# Nanobody design against a Slackia glucosamine-6-phosphate isomerase

The target is glucosamine-6-phosphate isomerase/6-phosphogluconolactonase from Slackia, possibly a single domain of it.

Target sequence: MQIMVAKDSEELAAYAADCVAEVVCEKPGCTLGFDVFPDGVDVYGQLSARYVEEALDFSRVAAFGVTESRVGRNDGGDDEAYPVRARLDAELFGATNIHSENVCTPGGAAADPHAVCAAFEAQIRLQGGIDTLILSLGPNGELGANVPGDFFSNETCYNEERGEFTMGIGTVMEARRIVVVASGAAYADIVNQAFYGPITPKVPASILQFHPNAIAVLDDAAFSACDAAQKLEEQEHHHHHHGEN

Starting nanobody, numbered sequentially along its chain: QVQLVESGGGSVQAGGSLRLSCAASGYTSSLYWLGWFRQAPGKEREGVAALNNGDGRTYYADSVKGRFTVSLDNAKNTVYLQMNSLKPEDTALYYCAADSRKSTSITTFFNAEYWGQGTQVTVSA

Co-folded model of the target and the binder:
């Protein structure tokens, strides 16, 4: 797994945007997956700037959201029925030339959540799979709404506790490239566990170590526990090496 | 019944090498996922290396990339783990795992149907 460490969240966002822009340039009709990011991580502002300033062309791009809220029992109007789609439209798609009919999130009004998940998976297969999937690392190592547990999920599923549909871990791992993003010191310990610790469903993002084409894009603050662990290993190796000689 | 029997464990000094073997028997269809997990005392079991027999792709935990190699000998129905440049942190009970379901999803390996008893690897400083 490749690790890129930026100095701050602005440089991190630029690196992550470059990863997406590269695949759009190489394959104009590519299929992309998009997560949502916490405030202060402006990947989509950086990416839309490449549309405006560098003529990055999204007109042939197919896009899939990583999560979506279940429609029905929410306190909101029709515009709030798909809050993740609405957020992605506001943060990215509305600022580019992507066709709205080429965007799909894992949601719907269907009474059976399994039918919603199956339809979403079928749309991904119709596109020939996902070329690049961009993810925000959750505070407990979540990918989308895949929380710590005893098993890795397979295909798109419904997390009842969170009220969210999510790409399953199996769906995530079938993407041809994965870009996972974490910013800030609050993520330092989970970044170390996910990318340098054991591969276990107790830390869902740890599966990304098995992906042949995954990159983590971090800032210094998010890498700080990994940096400290590397310095400690160097001290132990140096001391051990001296003691043995 | 499908049986997985590991061998080749033992003790070695840091920097040394070991080759683990897992002989598979009692299956009526090809094993589609094969590979290795490990568990150190007091720790969670973790994935180490996997092989998809359908497309020949191999998968490695970052902690073992470049040092460990998973391979399959179909004629002997045996999966191997070649472990080079061993470190004390590699000390664990190593389990063979396999699954017969035709799937490209790595999660099929992590939810494997068949498991071995494990073979101990101990790496001294």
């Amino acid at each position: 797994m490749q690790i890129m460490v930026a100095k701050d969240s602005e440089e991190l966002a630029a690196y992550a945007a470059d990863c997406v822009a590269e695949v759009v340039c190489e394959k104009p009709g590519c299929t992309l997956g998009f997560d949502v990011f916490p405030d202060g991580v402006d990947v989509y502002g950086q990416l839309s700037a490449r549309y405006v300033e560098e003529a990055l062309d999204f007109s042939r791009v197919a896009a899939f959201g990583v999560t979506e809220s279940r429609v029905g029992r929410n306190d909101g109007g029709d515009d709030e029925a798909y809050p993740v789609r609405a957020r992605l439209d506001a943060e990215l798609f509305g600022a580019t030339n992507i066709h709205s009919e080429n965007v799909c999130t894992p949601g719907g009004a269907a009474a059976d959540p399994h039918a919603v998940c199956a339809a979403f998976e079928a749309q991904i297969r119709l596109q020939g799979g996902i070329d690049t999937l961009i993810l925000s690392l959750g505070p407990n190592g979540e990918l989308g709404a895949n929380v710590p547990g005893d098993f890795f999920s397979n295909e798109t599923c419904y997390n009842e506790e969170r009220g969210e549909f999510t790409m399953g871990i199996g769906t995530v791992m079938e993407a041809r490239r994965i870009v996972v993003v974490a910013s800030g010191a609050a993520y330092a310990d989970i970044v170390n566990q996910a990318f340098y610790g054991p591969i276990t469903p107790k830390v869902p993002a740890s599966i990304l170590q098995f992906h042949p084409n995954a990159i983590a894009v971090l800032d210094d603050a998010a890498f700080s526990a990994c940096d400290a662990a590397q310095k400690l290993e160097e001290q132990e190796h140096h001391h051990h090496h001296h003691g043995e000689n | 019944q499908v049986q997985l029997v590991e061998s080749g464990g033992g003790s070695v000094q840091a920097g040394g090498s070991l080759r683990l073997s897992c002989a598979a028997s009692g299956y009526t269809s090809s094993l589609y996922w094969l590979g290795w997990f490990r568990q150190a005392p007091g720790k969670e079991r973790e994935g180490v290396a996997a092989l998809n027999n359908g497309d020949g792709r191999t998968y490695y935990a970052d902690s073992v990339k470049g040092r460990f190699t998973v391979s399959l000998d179909n004629a002997k129905n045996t999966v191997y783990l070649q472990m080079n440049s061993l470190k004390p942190e590699d000390t664990a009970l190593y389990y063979c795992a396999a699954d017969s379901r035709k799937s490209t999803s790595i999660t099929t390996f992590f939810n494997a149907e068949y498991w071995g008893q494990g073979t101990q690897v101990t790496v001294s400083a």

All structures and outcomes here are computed predictions, plausible but never checked by measurement.

## CDR3 and the hydrophobic patch

What does F110→L, in the binder's CDR3, do to the starting design, our first baseline?

It is predicted to be deleterious. The binder's F110 lies against the target's F152, I199, I207 and F210. Leucine loses I199, and the binder's neighboring F109 comes away from F210. The smaller side chain probably fills this broad, oily patch less completely than a ring.

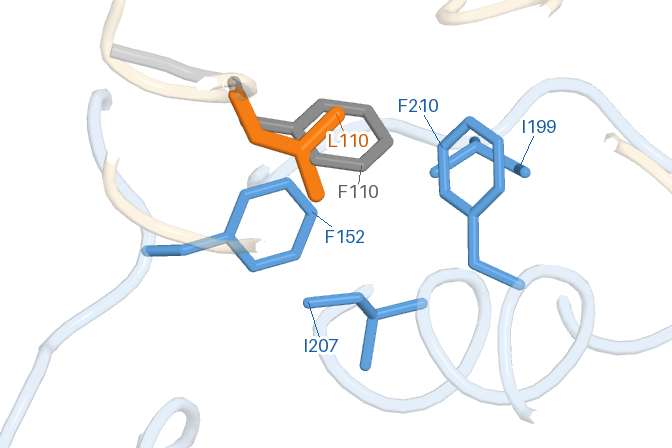
F110→L beside target F152, I199, I207 and F210, with the old side chain gray, the new one orange and target residues blue. Only one of the repeated predictions is pictured each time, with dashes for its possible hydrogen bonds; the text goes by what most predictions agree on, which may be fewer bonds.

How does the CDR3 pair I106→V and F110→Y compare with the baseline?

Computed binding goes down sharply. Valine keeps the target's M173 and F210 but falls short of I207. Tyrosine hydrogen-bonds to the backbone of target I199 and touches F152 and P201, while leaving I207 and F210. Binder F109 also loses F210. The new hydrogen bond seems poor compensation for the lost hydrophobic contact, though the edits' shares cannot be separated.

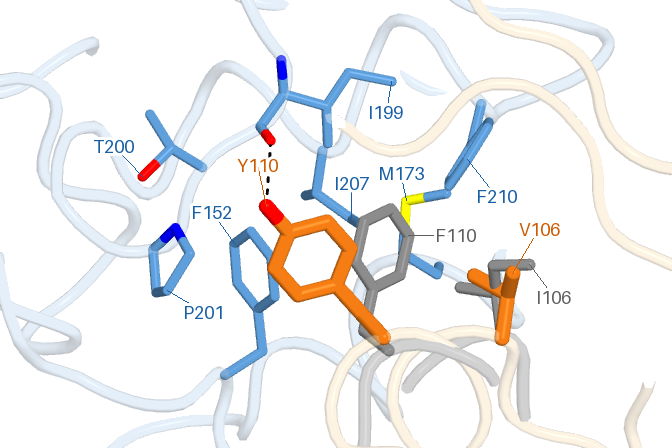
F110→Y and I106→V with target F152, M173, I199, I207 and F210.

What follows from Y59→S in CDR2 together with T104→I in CDR3?

The calculation strongly disfavors this design and cannot place it reliably on the target. In the baseline, binder Y59 rests against target F210, and binder T104 hydrogen-bonds to target E174. Serine offers little nonpolar surface and isoleucine has no hydroxyl, so either edit could be responsible.

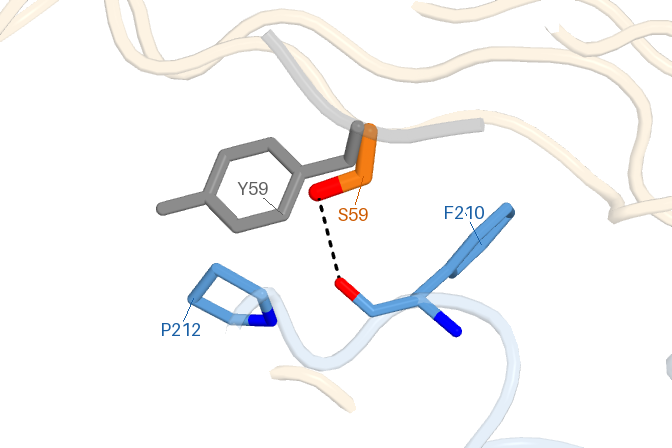
Y59→S near target F210 and P212.

Suppose T104→I is paired with F110→W instead?

The modelled interface deteriorates severely, and again no dependable binding position emerges. Isoleucine cannot keep threonine's hydrogen bond to target E174, and tryptophan may crowd the patch that F110 occupies. T104→I is common to this design and the previous one, which makes it suspect without isolating it.

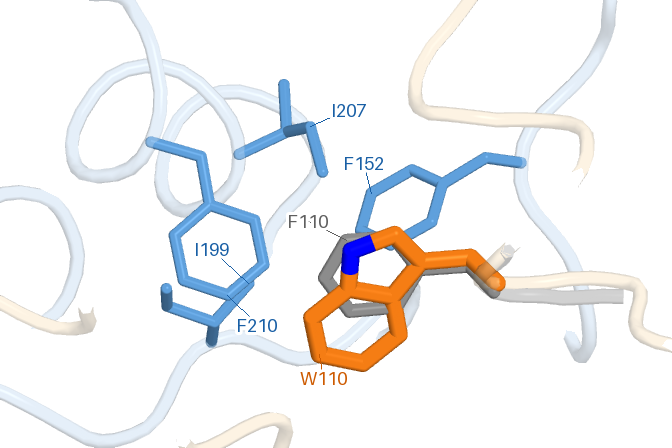
F110→W among target F152, I199, I207 and F210.

What is the effect of T107→V alone, in CDR3?

This edit is expected to enhance affinity. The binder's threonine touches target F152 and I169 and hydrogen-bonds to N154. Valine, nearly the same shape with a methyl in place of the hydroxyl, gives up that bond but touches all three residues and adds G170. The site appears to value a compact nonpolar group over the hydrogen bond. V107 joins the baseline.

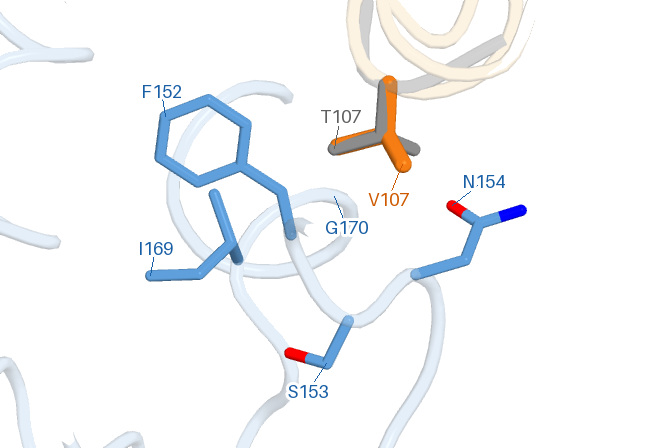
T107→V beside target F152, N154, I169 and G170.

How do T104→G, I106→L and V107→Y fare together?

They are predicted to be highly deleterious, leaving the nanobody's placement uncertain. Glycine removes the hydroxyl that bonds to target E174, leucine reshapes the side chain facing M173 and F210, and tyrosine brings a large ring to valine's spot by F152 and I169. Crowding at binder position 107 is plausible, but unproven.

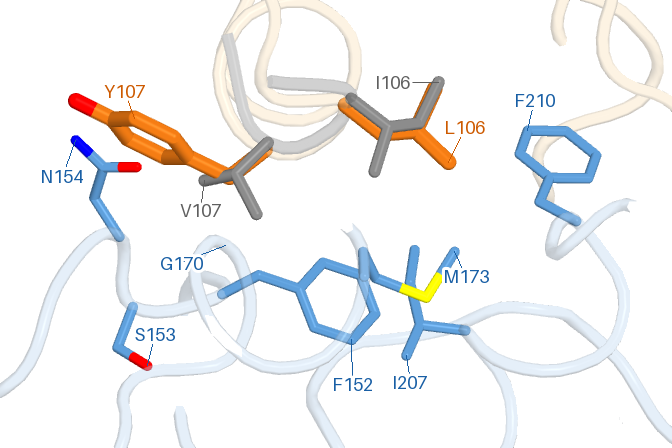
V107→Y and I106→L with target F152, N154, G170, M173 and F210.

What about I106→L with N111→M, also in CDR3?

Computed binding falls steeply. In this baseline, binder I106 contacts target M173 and F210; leucine trades M173 for I207. Methionine only grazes target F151 and F152, as asparagine does here, and the binder's framework E44 loses target K202. Leucine's different branching may fit less well, although these modest shifts do not fully explain so large a drop.

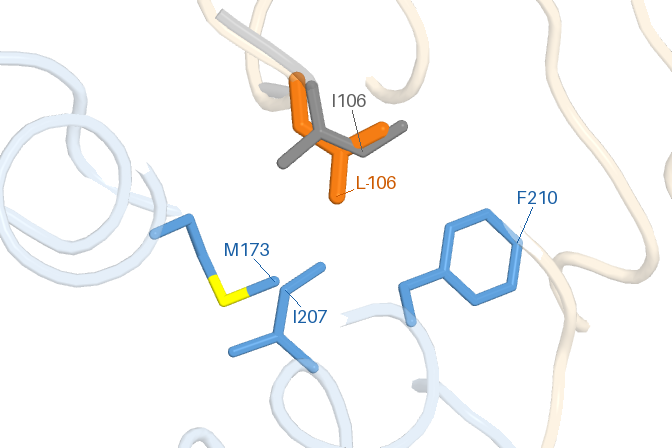
I106→L near target M173, I207 and F210.

## CDR3 and the polar rim

What happens when T104→G accompanies N111→Q?

The modelled interface improves. Glutamine, one carbon longer than asparagine, settles against target F151 and F152 and hydrogen-bonds to the F152 backbone. Glycine gives up the hydrogen bond to target E174, which now forms a salt bridge with binder R57.

Elsewhere, binder Y59 and A61 gain target P212 and F210, respectively, while framework E44, E46 and G47 release K202, P198 and I199. Longer reach at 111 and extra room at 104 could both contribute. Both edits enter the baseline.

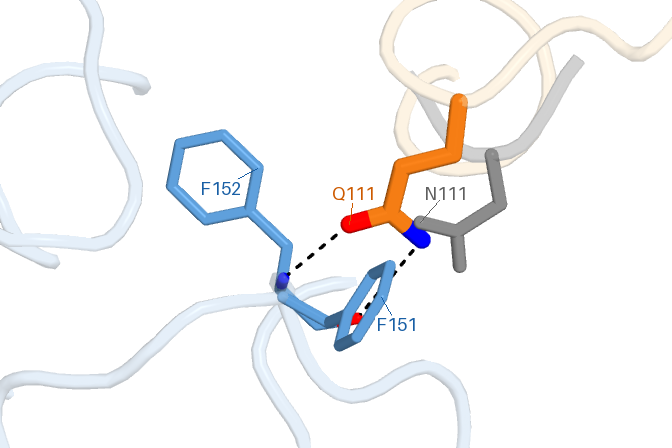
N111→Q beside target F151 and F152.

How does the baseline respond to the CDR3 edits S105→A and V107→M?

Predicted affinity drops greatly, and the nanobody shifts on the target. Binder S105 normally touches target G170 and hydrogen-bonds to N154 and, through its backbone, to E174. Alanine moves to F152 and I169, bonding to the F152 backbone. Methionine keeps F152 but leaves I169 for I199, T200, P201, P204 and I207.

Binder R57, Y59 and Q111 lose E174, P212 and F151, respectively. Removing a polar anchor while lengthening a nearby side chain probably pushes the loop out of register.

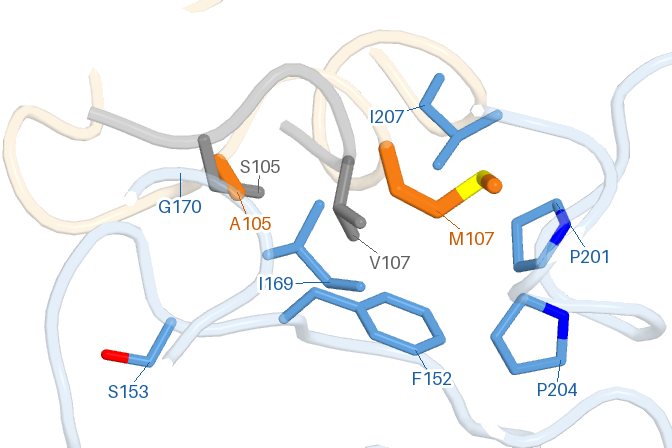
V107→M and S105→A with target F152, I169, P201 and I207, the old binder laid onto the new pose.

And if the edits are S105→G and F110→W?

This design is strongly disfavored by the calculation. Glycine keeps the backbone bond to target E174 but loses N154 and G170, and binder R57 loses its salt bridge. Tryptophan touches the same target residues as phenylalanine. The visible losses point toward the missing serine, though strain from the larger ring cannot be excluded.

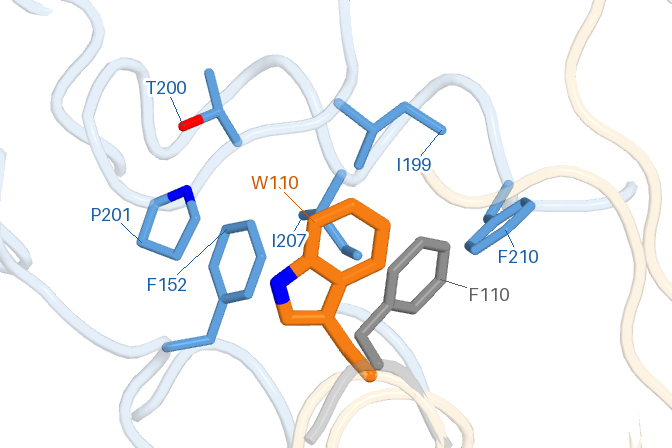
F110→W against target F152, I199, I207 and F210.

What does the single CDR3 edit S103→T do?

It is expected to reduce affinity. Binder S103 hydrogen-bonds to target N154, whereas threonine makes no consistent contact with the target. Both carry a hydroxyl, so the added methyl probably hinders the orientation that the bond requires.

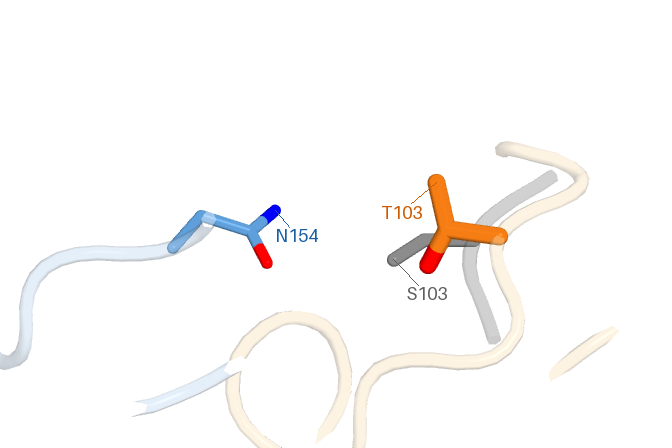
S103→T near target N154.

What about G104→D, one position along?

The prediction is that it is deleterious. Like glycine, aspartate only brushes target E174, but it brings a negative charge near another. Binder R57 loses its salt bridge to E174, Y59 loses target P212 and S105 loses G170. New contacts from binder E46, D62 and V107 to target P198, Q209 and S153 do not compensate. Charge repulsion or reduced backbone freedom could explain the result.

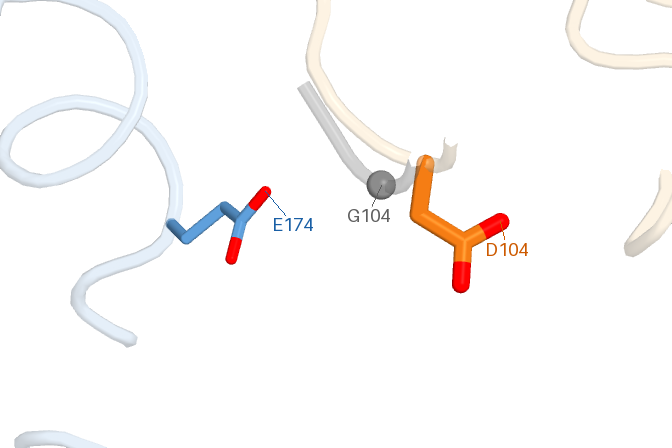
G104→D beside target E174.

## CDR2 and its CDR3 neighbors

How does Y59→P in CDR2 fare with F109→I and E113→K in CDR3?

Computed binding goes up. Proline keeps tyrosine's contact with target F210 but not P212. Binder positions 109 and 113 have no lasting target contact before or after. Framework E44 and E46 regain target K202 and P198, and G47 recovers its backbone hydrogen bond with I199. Meanwhile the R57 salt bridge goes, as do the contacts of binder A61 with F210 and S105 with G170.

The gain may come from reseating the framework, but no single edit can be credited. All three pass into the baseline.

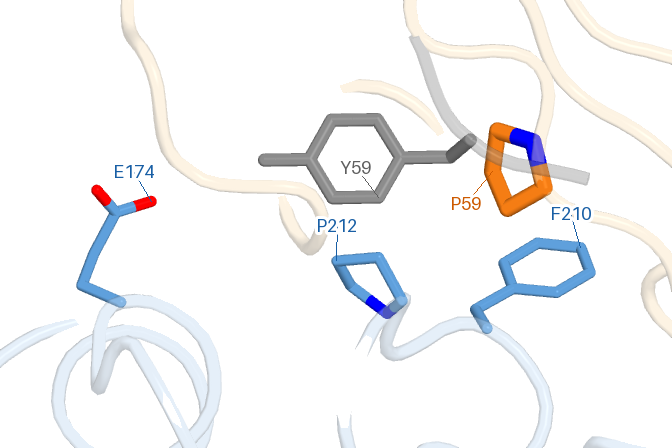
Y59→P with target E174, F210 and P212.

What results from combining P59→I and S105→D?

A large loss of affinity is expected, with no trustworthy arrangement of the complex. Isoleucine replaces the compact ring touching target F210. Aspartate replaces the serine bonded to target N154 and E174, putting a negative charge near that glutamate. Repulsion is a reasonable guess, although position 59 may also contribute.

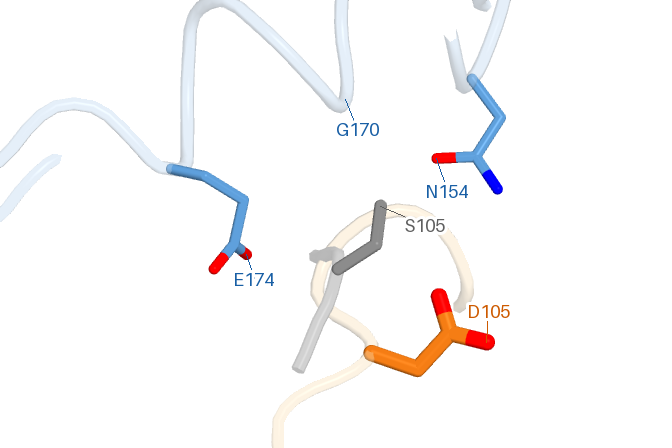
S105→D near target N154, G170 and E174, the variant laid onto the earlier design's pose.

How do A50→I and P59→F in CDR2 work with Q111→M?

The modelled interface deteriorates. Isoleucine makes fuller contact with target F210 than alanine does, and phenylalanine keeps proline's contact with it. Methionine still touches target F151 but lacks the amide that hydrogen-bonds to the F152 backbone, and binder I106 loses target I207. The added bulk around F210 apparently fails to offset these losses, and may itself displace I106.

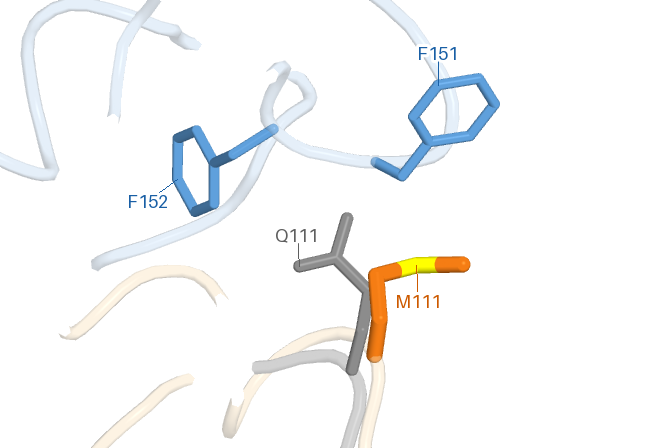
Q111→M beside target F151 and F152.

## The whole interface

The best design overall is the last baseline, carrying Y59→P, T104→G, T107→V, F109→I, N111→Q and E113→K. The calculation favors it strongly over the start and models its interface with confidence.

Its sequence: QVQLVESGGGSVQAGGSLRLSCAASGYTSSLYWLGWFRQAPGKEREGVAALNNGDGRTPYADSVKGRFTVSLDNAKNTVYLQMNSLKPEDTALYYCAADSRKSGSIVTIFQAKYWGQGTQVTVSA

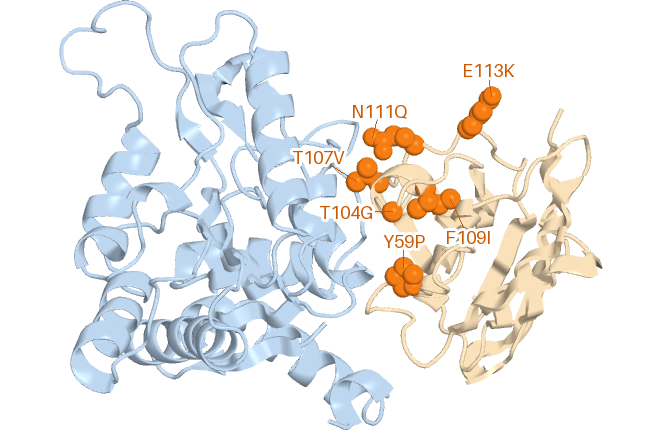
The final complex, with the target pale blue, the binder pale orange and side chains that differ from the start as orange spheres.

The predictions favor a binder that covers the target's hydrophobic patch with closely fitted side chains. Binder F110 spans target F152, I199, I207 and F210, while I106 meets M173, I207 and F210. A compact nonpolar valine suits position 107, against F152 and I169, and proline at 59 is enough to keep contact with F210.

Around that patch, they favor serines at binder 103 and 105, which can hydrogen-bond to target N154, and glutamine at 111, which reaches the F152 backbone. Glycine is accommodated at 104, near E174. The framework completes the modelled interface: binder E44, E46, G47 and A61 lie along target P198, I199 and K202, D62 bonds with M1 and Q209, and K87 pairs with E233.

Single edits argue against leucine at 110, threonine at 103 and aspartate at 104. Combined edits suggest, less firmly, avoiding larger rings at 110, bulky residues at 107, isoleucine at 104, methionine at 111 and replacements for S105 or I106.